# Reshaping a nanobody against a DUF86 protein

Our target was a DUF86 domain-containing protein from Methanoculleus. The site was a largely helical surface, bordered by loops, that mixed charged and nonpolar side chains.

The target sequence: MVLHALLVSIQASIDIANHLIAASSSRRPETYRESFAILCDEGLIPEDLSVQLSDLAGFRNVLVHLYCRLDLDEVYGVLQDDLPVVNRYRDLVRAMLRDRLLPE

The starting nanobody, numbered sequentially rather than by an antibody scheme: QLQLVESGGGLVQAGGSLRLSCTASGRTDSMGWFRQGPGKEREFVALIGYSGRRTYYADSVKGRFTISRDNAKNTLYLQMNSLKSEDTAVYYCAAWYDDVRYPEGYPYWGKGTRVTVSS

All the structures and binding effects here were computed, and experiments would be needed to confirm them. Each nanobody mutant was built from, and compared with, the best design so far, which I'll call the incumbent.

## Trp29 and Phe96

We began with tryptophan in place of Asp29, in the binding loop CDR1, and phenylalanine in place of Trp96, in CDR3. Predicted binding was far worse, and the starting design stayed.

Asp29 had formed a salt bridge with target Arg33, while Trp96 had covered target Val62 and Leu66. The mutant could not be placed reliably, so contacts could not tell us what had changed.

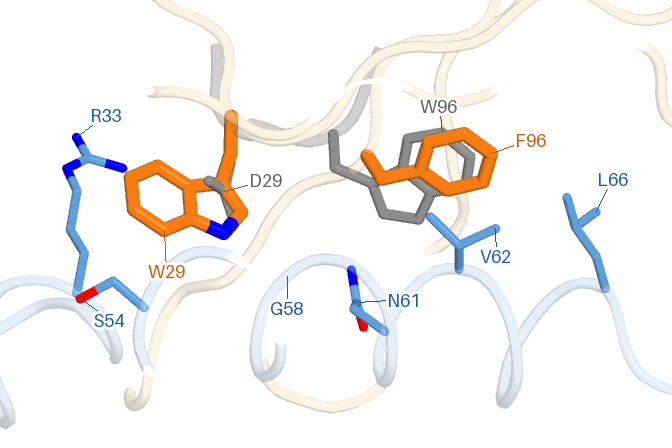
Trp29 and Phe96 near target Arg33, Val62 and Leu66, with old side chains gray, new ones orange and target residues blue. Here and below, any dashes link polar atoms that lie close in one sampled model; some don't hold up in repeat predictions, and the text doesn't count them.

## Ala49 and Ser98

With alanine in place of Gly49, in CDR2, and serine in place of Asp98, in CDR3, the mutant was predicted to associate about as readily as the incumbent. It was not kept.

Alanine's methyl reached target Asp55, which glycine had only grazed. Serine gave up a salt bridge to target Arg33 but met target Tyr32 and hydrogen-bonded to Asn61. Gains and losses may have cancelled.

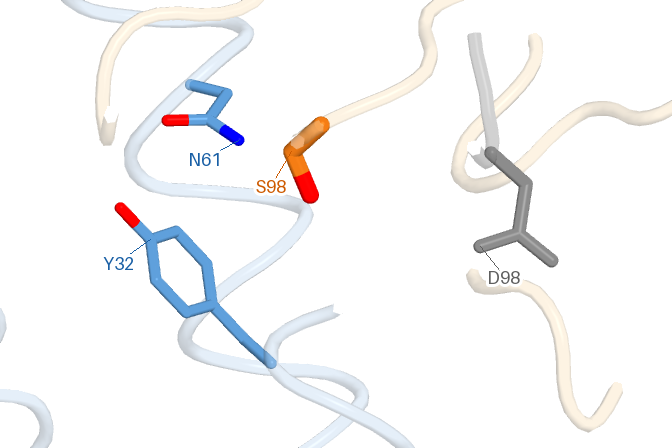
Ser98 near target Tyr32 and Asn61, with the old binder laid onto the new pose.

## Gln29, Leu49 and Tyr98

Next came glutamine in place of Asp29, leucine in place of Gly49 and tyrosine in place of Asp98. The computed consequence was a large loss in binding.

No dependable pose emerged. Both aspartates had paired with target Arg33, so removing their charges may have hurt, as might leucine's bulk beside target Asp55.

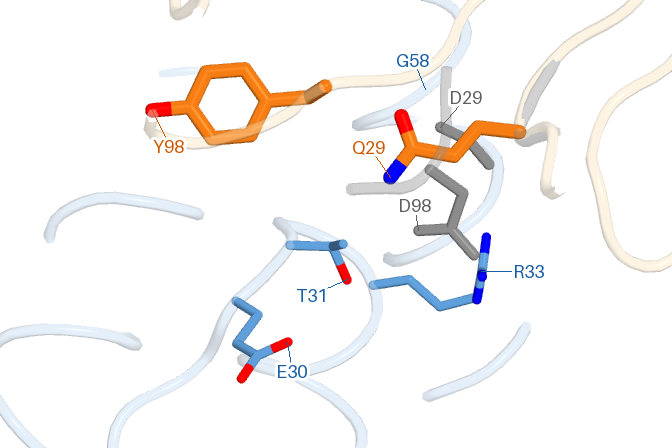
Tyr98 and Gln29 near target Thr31 and Arg33, with the mutant laid onto the earlier pose.

## Ile30, Ala49, Phe96 and Tyr104

This mutant had isoleucine in place of Ser30, alanine in place of Gly49, phenylalanine in place of Trp96 and tyrosine in place of Glu104. Its affinity was estimated to be higher, and it became the incumbent.

In CDR1, Ile30 traded serine's hydrogen bond to the target's Gly58 backbone for packing against Gly58, Phe59 and Val62. Phe96 kept tryptophan's partners and added target Asn61 and His65. Ala49 met target Asp55, while Tyr104 lost glutamate's contact with target Asn61. Better nonpolar coverage plausibly outweighed the loss of the binder's Asp98 salt bridge.

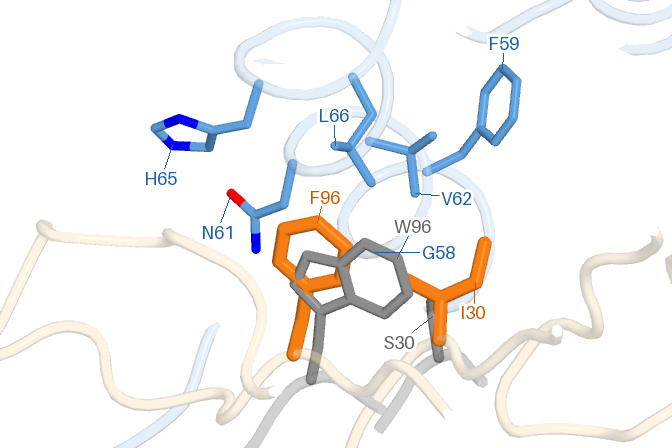
Phe96 and Ile30 beside target Gly58, Phe59, Val62 and His65.

## Val30, Lys49, Asp50 and Ile107

With valine in place of Ile30, lysine in place of Ala49, aspartate in place of Tyr50 and isoleucine in place of Pro107, predicted affinity fell sharply.

The original residues had all packed against the target, including Tyr50 on target Arg33 and Pro107 on target His65. Disturbing them together may have been too much, but without a trustworthy pose that remained a guess.

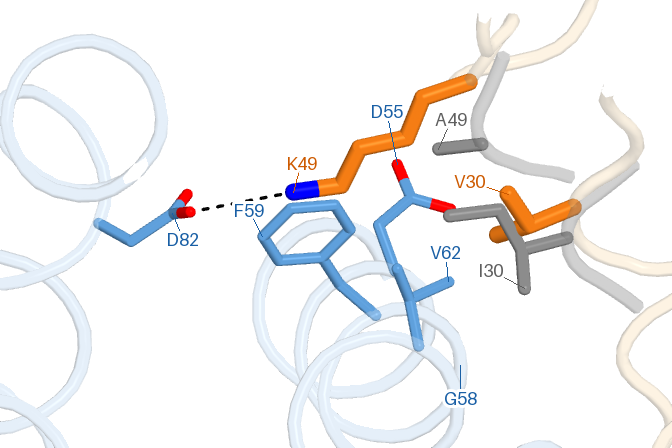
Val30 and Lys49 near target Asp55, Phe59 and Val62.

## Asp30, Trp50, Ile100 and Asn105

Then came aspartate in place of Ile30, tryptophan in place of Tyr50, isoleucine in place of Val100 and asparagine in place of Gly105. Modelled binding was roughly equivalent, so the incumbent stayed.

Asp30 lost target Phe59, while Trp50 still lay against target Arg33. In CDR3, Ile100 added target Pro29, and positions 100 and 105 kept their backbone hydrogen bonds to target Glu30 and His65. Such bonds can survive a change of side chain.

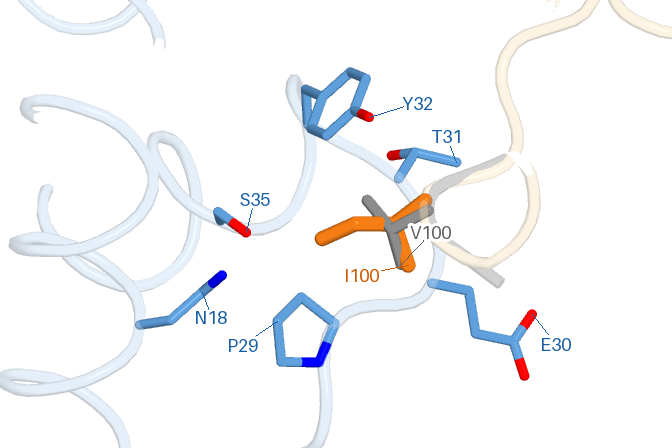
Ile100 beside target Pro29, Glu30, Thr31 and Tyr32.

## Tyr49, Glu50, Tyr96 and Met106

A mutant with tyrosine in place of Ala49, glutamate in place of Tyr50, tyrosine in place of Phe96 and methionine in place of Tyr106 was expected to associate less readily.

Tyr49 gained a hydrogen bond to target Asp82, and Met106 retained target His65. Glu50 formed a salt bridge with target Arg33 but approached the negative target Asp55, while Tyr96 lost target Leu66. Repulsion and poorer packing may have outweighed the new bonds.

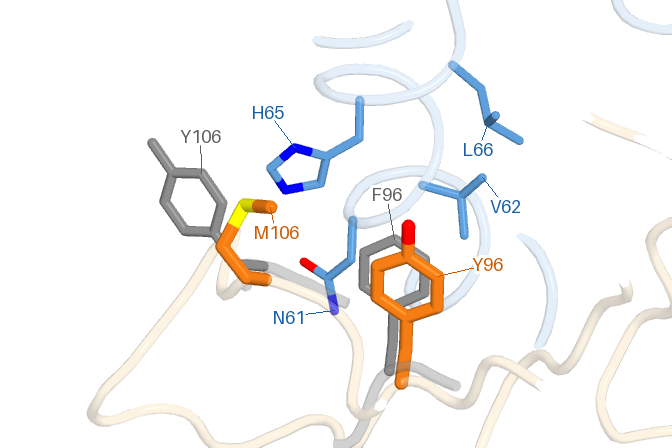
Tyr96 and Met106 near target Asn61, Val62, His65 and Leu66.

## Val54 and Phe106

Valine in place of Arg54 and phenylalanine in place of Tyr106 brought a predicted loss in binding.

In CDR2, Arg54 had formed a salt bridge with target Asp82; valine, short and uncharged, rested on target Phe59 instead. Phe106 only brushed target His65, where tyrosine had packed. Either change could have contributed.

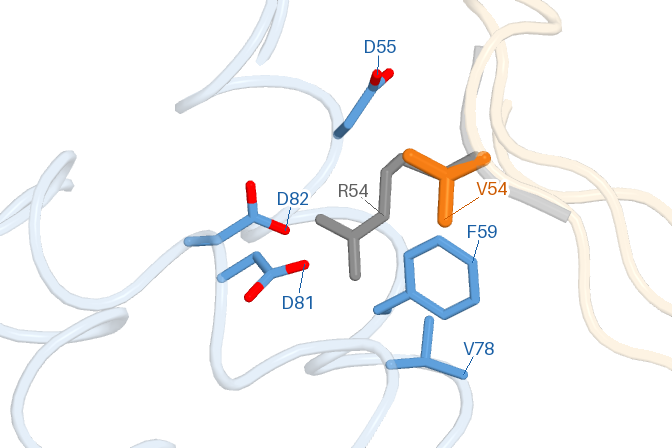
Val54 near target Asp55, Phe59 and Asp82.

## Gln50, Met54, Tyr96 and Thr105

Here we had glutamine in place of Tyr50, methionine in place of Arg54, tyrosine in place of Phe96 and threonine in place of Gly105. Affinity was estimated to be lower than the incumbent's.

Gln50 and Thr105 preserved their contacts. Met54 touched target Asp82 but could not pair with its charge, and Tyr96 held only target Val62. Perhaps its hydroxyl was awkward to bury there.

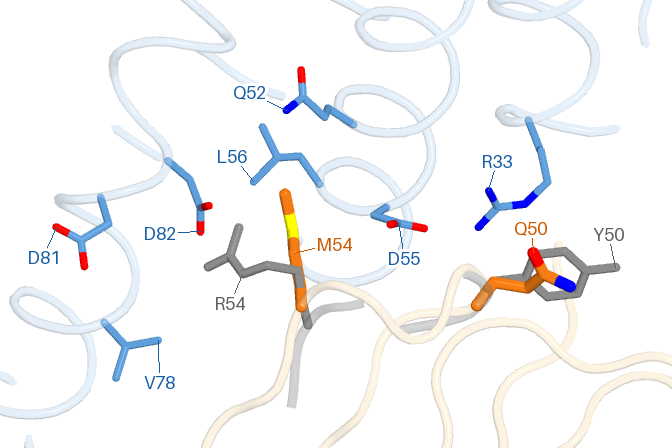
Met54 and Gln50 near target Arg33, Asp55 and Asp82.

## Asp30, Gly49, Trp96 and Pro105

With aspartate in place of Ile30, glycine in place of Ala49, tryptophan in place of Phe96 and proline in place of Gly105, computed affinity dropped steeply.

There was no convincing pose to inspect. The mutant removed side chains that had extended the packing, and proline, rigid and lacking an amide hydrogen, may have disrupted the backbone bond to target His65.

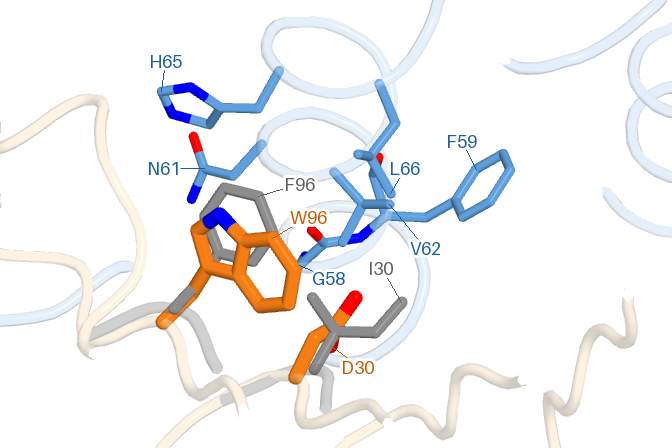
Trp96 and Asp30 near target Phe59, Val62 and Leu66.

## Leu97 and Lys106

This mutant carried leucine in place of Tyr97 and lysine in place of Tyr106. Its binding was predicted to be better, and both substitutions went forward.

Direct contacts did not explain this. Tyr97 had lacked a steady partner and leucine scarcely reached target Asn61, while lysine touched target His65 less than tyrosine had. The binder's Asp98 gained a hydrogen bond to the target's Arg33 backbone, so CDR3 may have settled differently.

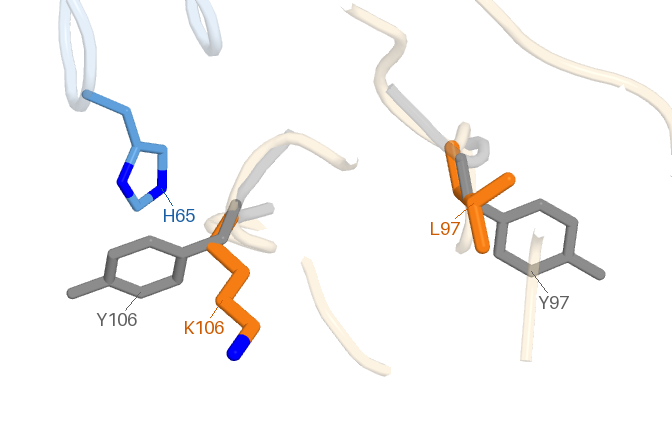
Lys106 and Leu97, shown with target His65.

## Phe47, Asn49, Met100 and Thr104

Next were phenylalanine in place of Leu47, asparagine in place of Ala49, methionine in place of Val100 and threonine in place of Tyr104. The mutant was modelled as associating less readily.

Framework residue Phe47 added target Leu66, and Asn49 hydrogen-bonded to target Asp55. But Met100 lost the backbone bond to target Glu30. Tyr104 had by now engaged target Gln11 and Val64, which threonine exchanged for Arg60 and Asn61. The new contacts apparently did not compensate.

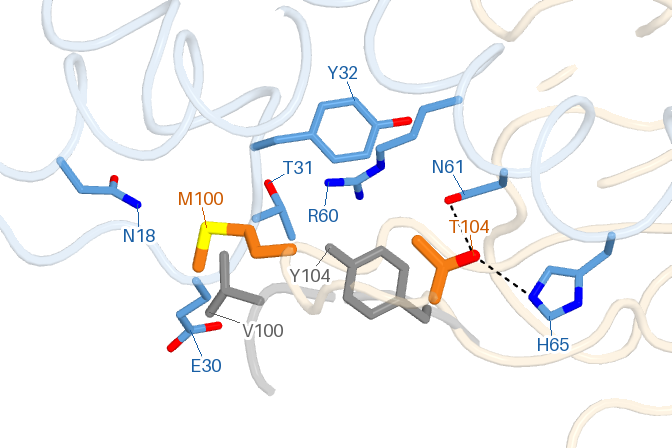
Met100 and Thr104 near target Glu30, Tyr32, Asn61 and His65.

## Arg50, His54 and Ile100

For arginine in place of Tyr50, histidine in place of Arg54 and isoleucine in place of Val100, the computed result was a loss in binding.

Ile100 again added target Pro29. His54 lost the salt bridge and found no lasting partner, while Arg50 set a positive side chain against target Arg33. Those two seemed the likelier causes.

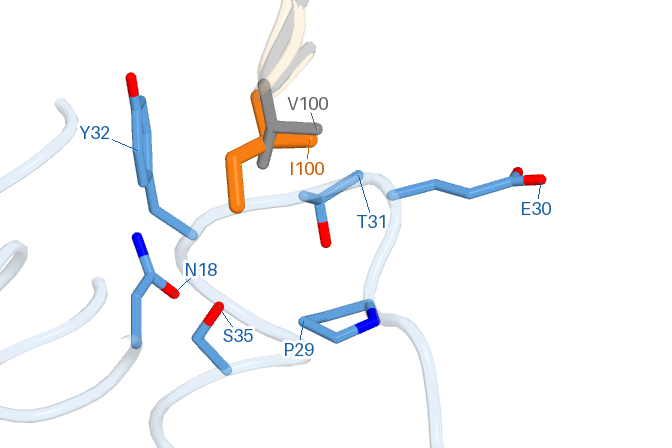
Ile100 with target Asn18, Pro29, Glu30 and Tyr32.

## Trp30, His53, Val54 and Arg104

Then we had tryptophan in place of Ile30, histidine in place of Arg53, valine in place of Arg54 and arginine in place of Tyr104. Estimated affinity was close to that of the incumbent, which stayed.

Trp30 kept isoleucine's packing and added a hydrogen bond to the target's Asp55 backbone. That may have offset the other substitutions, which weakened or lost contacts with target Val51, Asp82, Gln11 and Val64. The Arg54 salt bridge was evidently dispensable in this combination.

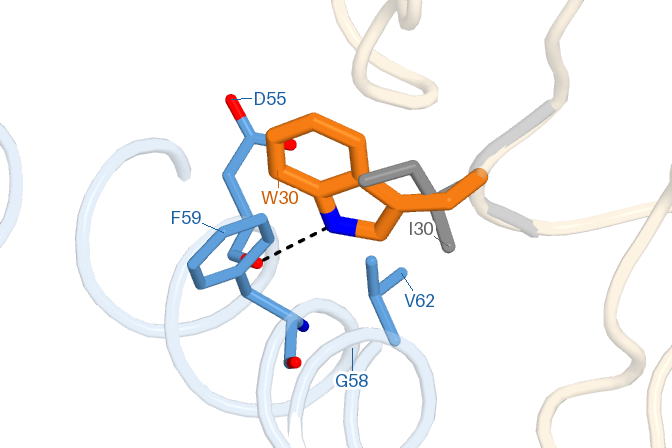
Trp30 beside target Asp55, Gly58, Phe59 and Val62.

## Trp29, Phe30 and Ile97

With tryptophan in place of Asp29, phenylalanine in place of Ile30 and isoleucine in place of Leu97, predicted affinity climbed, giving us a new incumbent.

Trp29 exchanged the salt bridge to target Arg33 for packing on target Tyr32, Ala57 and Gly58. Phe30 kept isoleucine's partners, and Ile97 had no stable contact. Alanine and glycine leave room on a helix surface, which may have suited broad rings. Notice that Trp29 with Phe96 had fared badly in the starting design, so their surroundings apparently mattered.

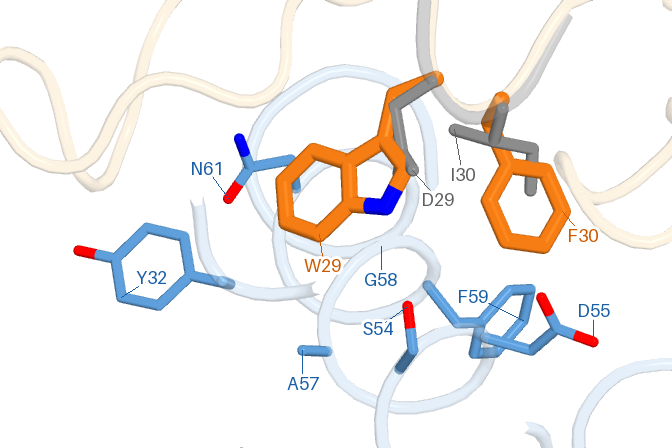
Phe30 and Trp29 near target Tyr32, Ala57, Gly58 and Phe59.

## Leu30, Gln53 and Met96

This mutant had leucine in place of Phe30, glutamine in place of Arg53 and methionine in place of Phe96. Its modelled binding was far worse.

Leu30 kept the same partners, Gln53 nearly left target Val51, and Met96 lost target His65. Flexible chains may have fitted less snugly than rings, though these modest contact changes hardly explained so large a drop.

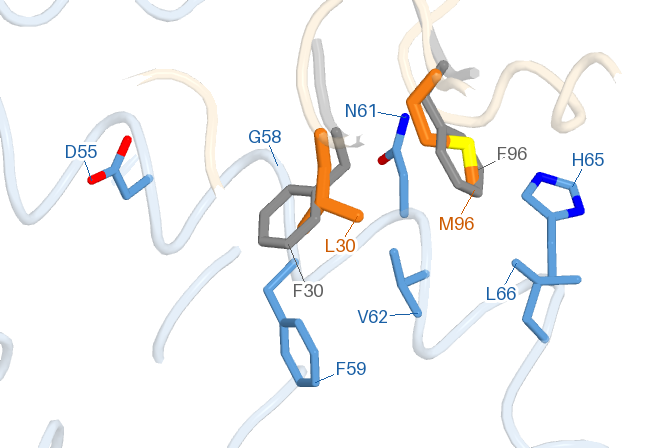
Met96 and Leu30 near target Phe59, Val62 and His65.

## Gly103, Asn105 and Tyr106

With glycine in place of Pro103, asparagine in place of Gly105 and tyrosine in place of Lys106, the mutant was predicted to associate far less readily.

The backbone bond at binder position 103 switched from target Arg60 to Tyr32. Asn105 kept its bond to target His65, and Tyr106 regained packing there, but CDR2 lost contacts with target Asp55 and Val51. Removing proline may have loosened CDR3 and shifted the binder.

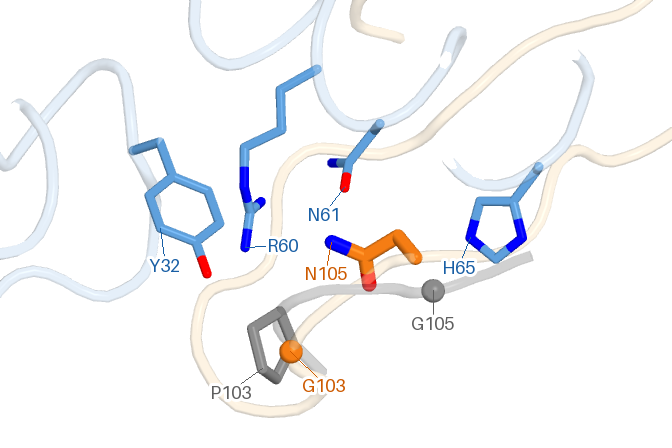
Gly103 and Asn105 near target Tyr32, Arg60 and His65.

## The resulting design and what the predictions favored

The best design was the incumbent carrying Trp29, Phe30, Ala49, Phe96, Ile97, Tyr104 and Lys106. Its predicted binding was far better than the starting design's, with a confidently modelled interface.

Its sequence: QLQLVESGGGLVQAGGSLRLSCTASGRTWFMGWFRQGPGKEREFVALIAYSGRRTYYADSVKGRFTISRDNAKNTLYLQMNSLKSEDTAVYYCAAFIDDVRYPYGKPYWGKGTRVTVSS

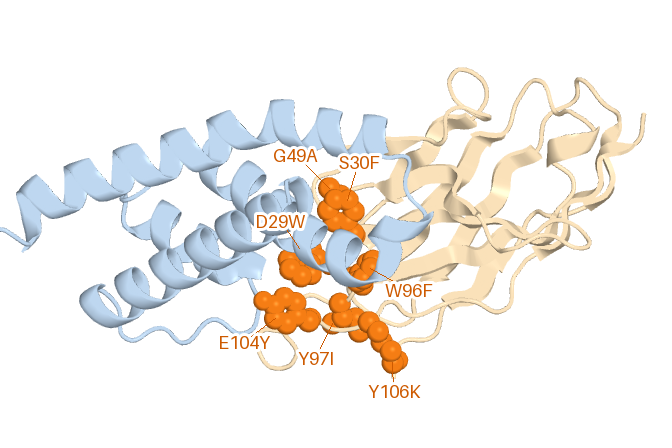
The whole final complex, with the target pale blue, the binder pale orange and side chains differing from the start as orange spheres.

So what did this target want? The predictions favored aromatic cover for the target helix from Ala57 to Leu66, supplied by binder Trp29, Phe30 and Phe96. In CDR2, they favored a small Ala49 and a hydrogen-bonding Ser51 beside target Asp55, a ring at position 50 against target Arg33, and usually a positive Arg54 opposite target Asp82. In CDR3, they favored a shape that let Val100, Pro103, Tyr104 and Gly105 make backbone bonds to target Glu30, Arg60 and His65.

They disfavored combinations with bulk at binder position 49, charge at 50, tyrosine or methionine at 96, glycine at 103 or proline at 105. Because substitutions always came in groups, each of these preferences remained an inference.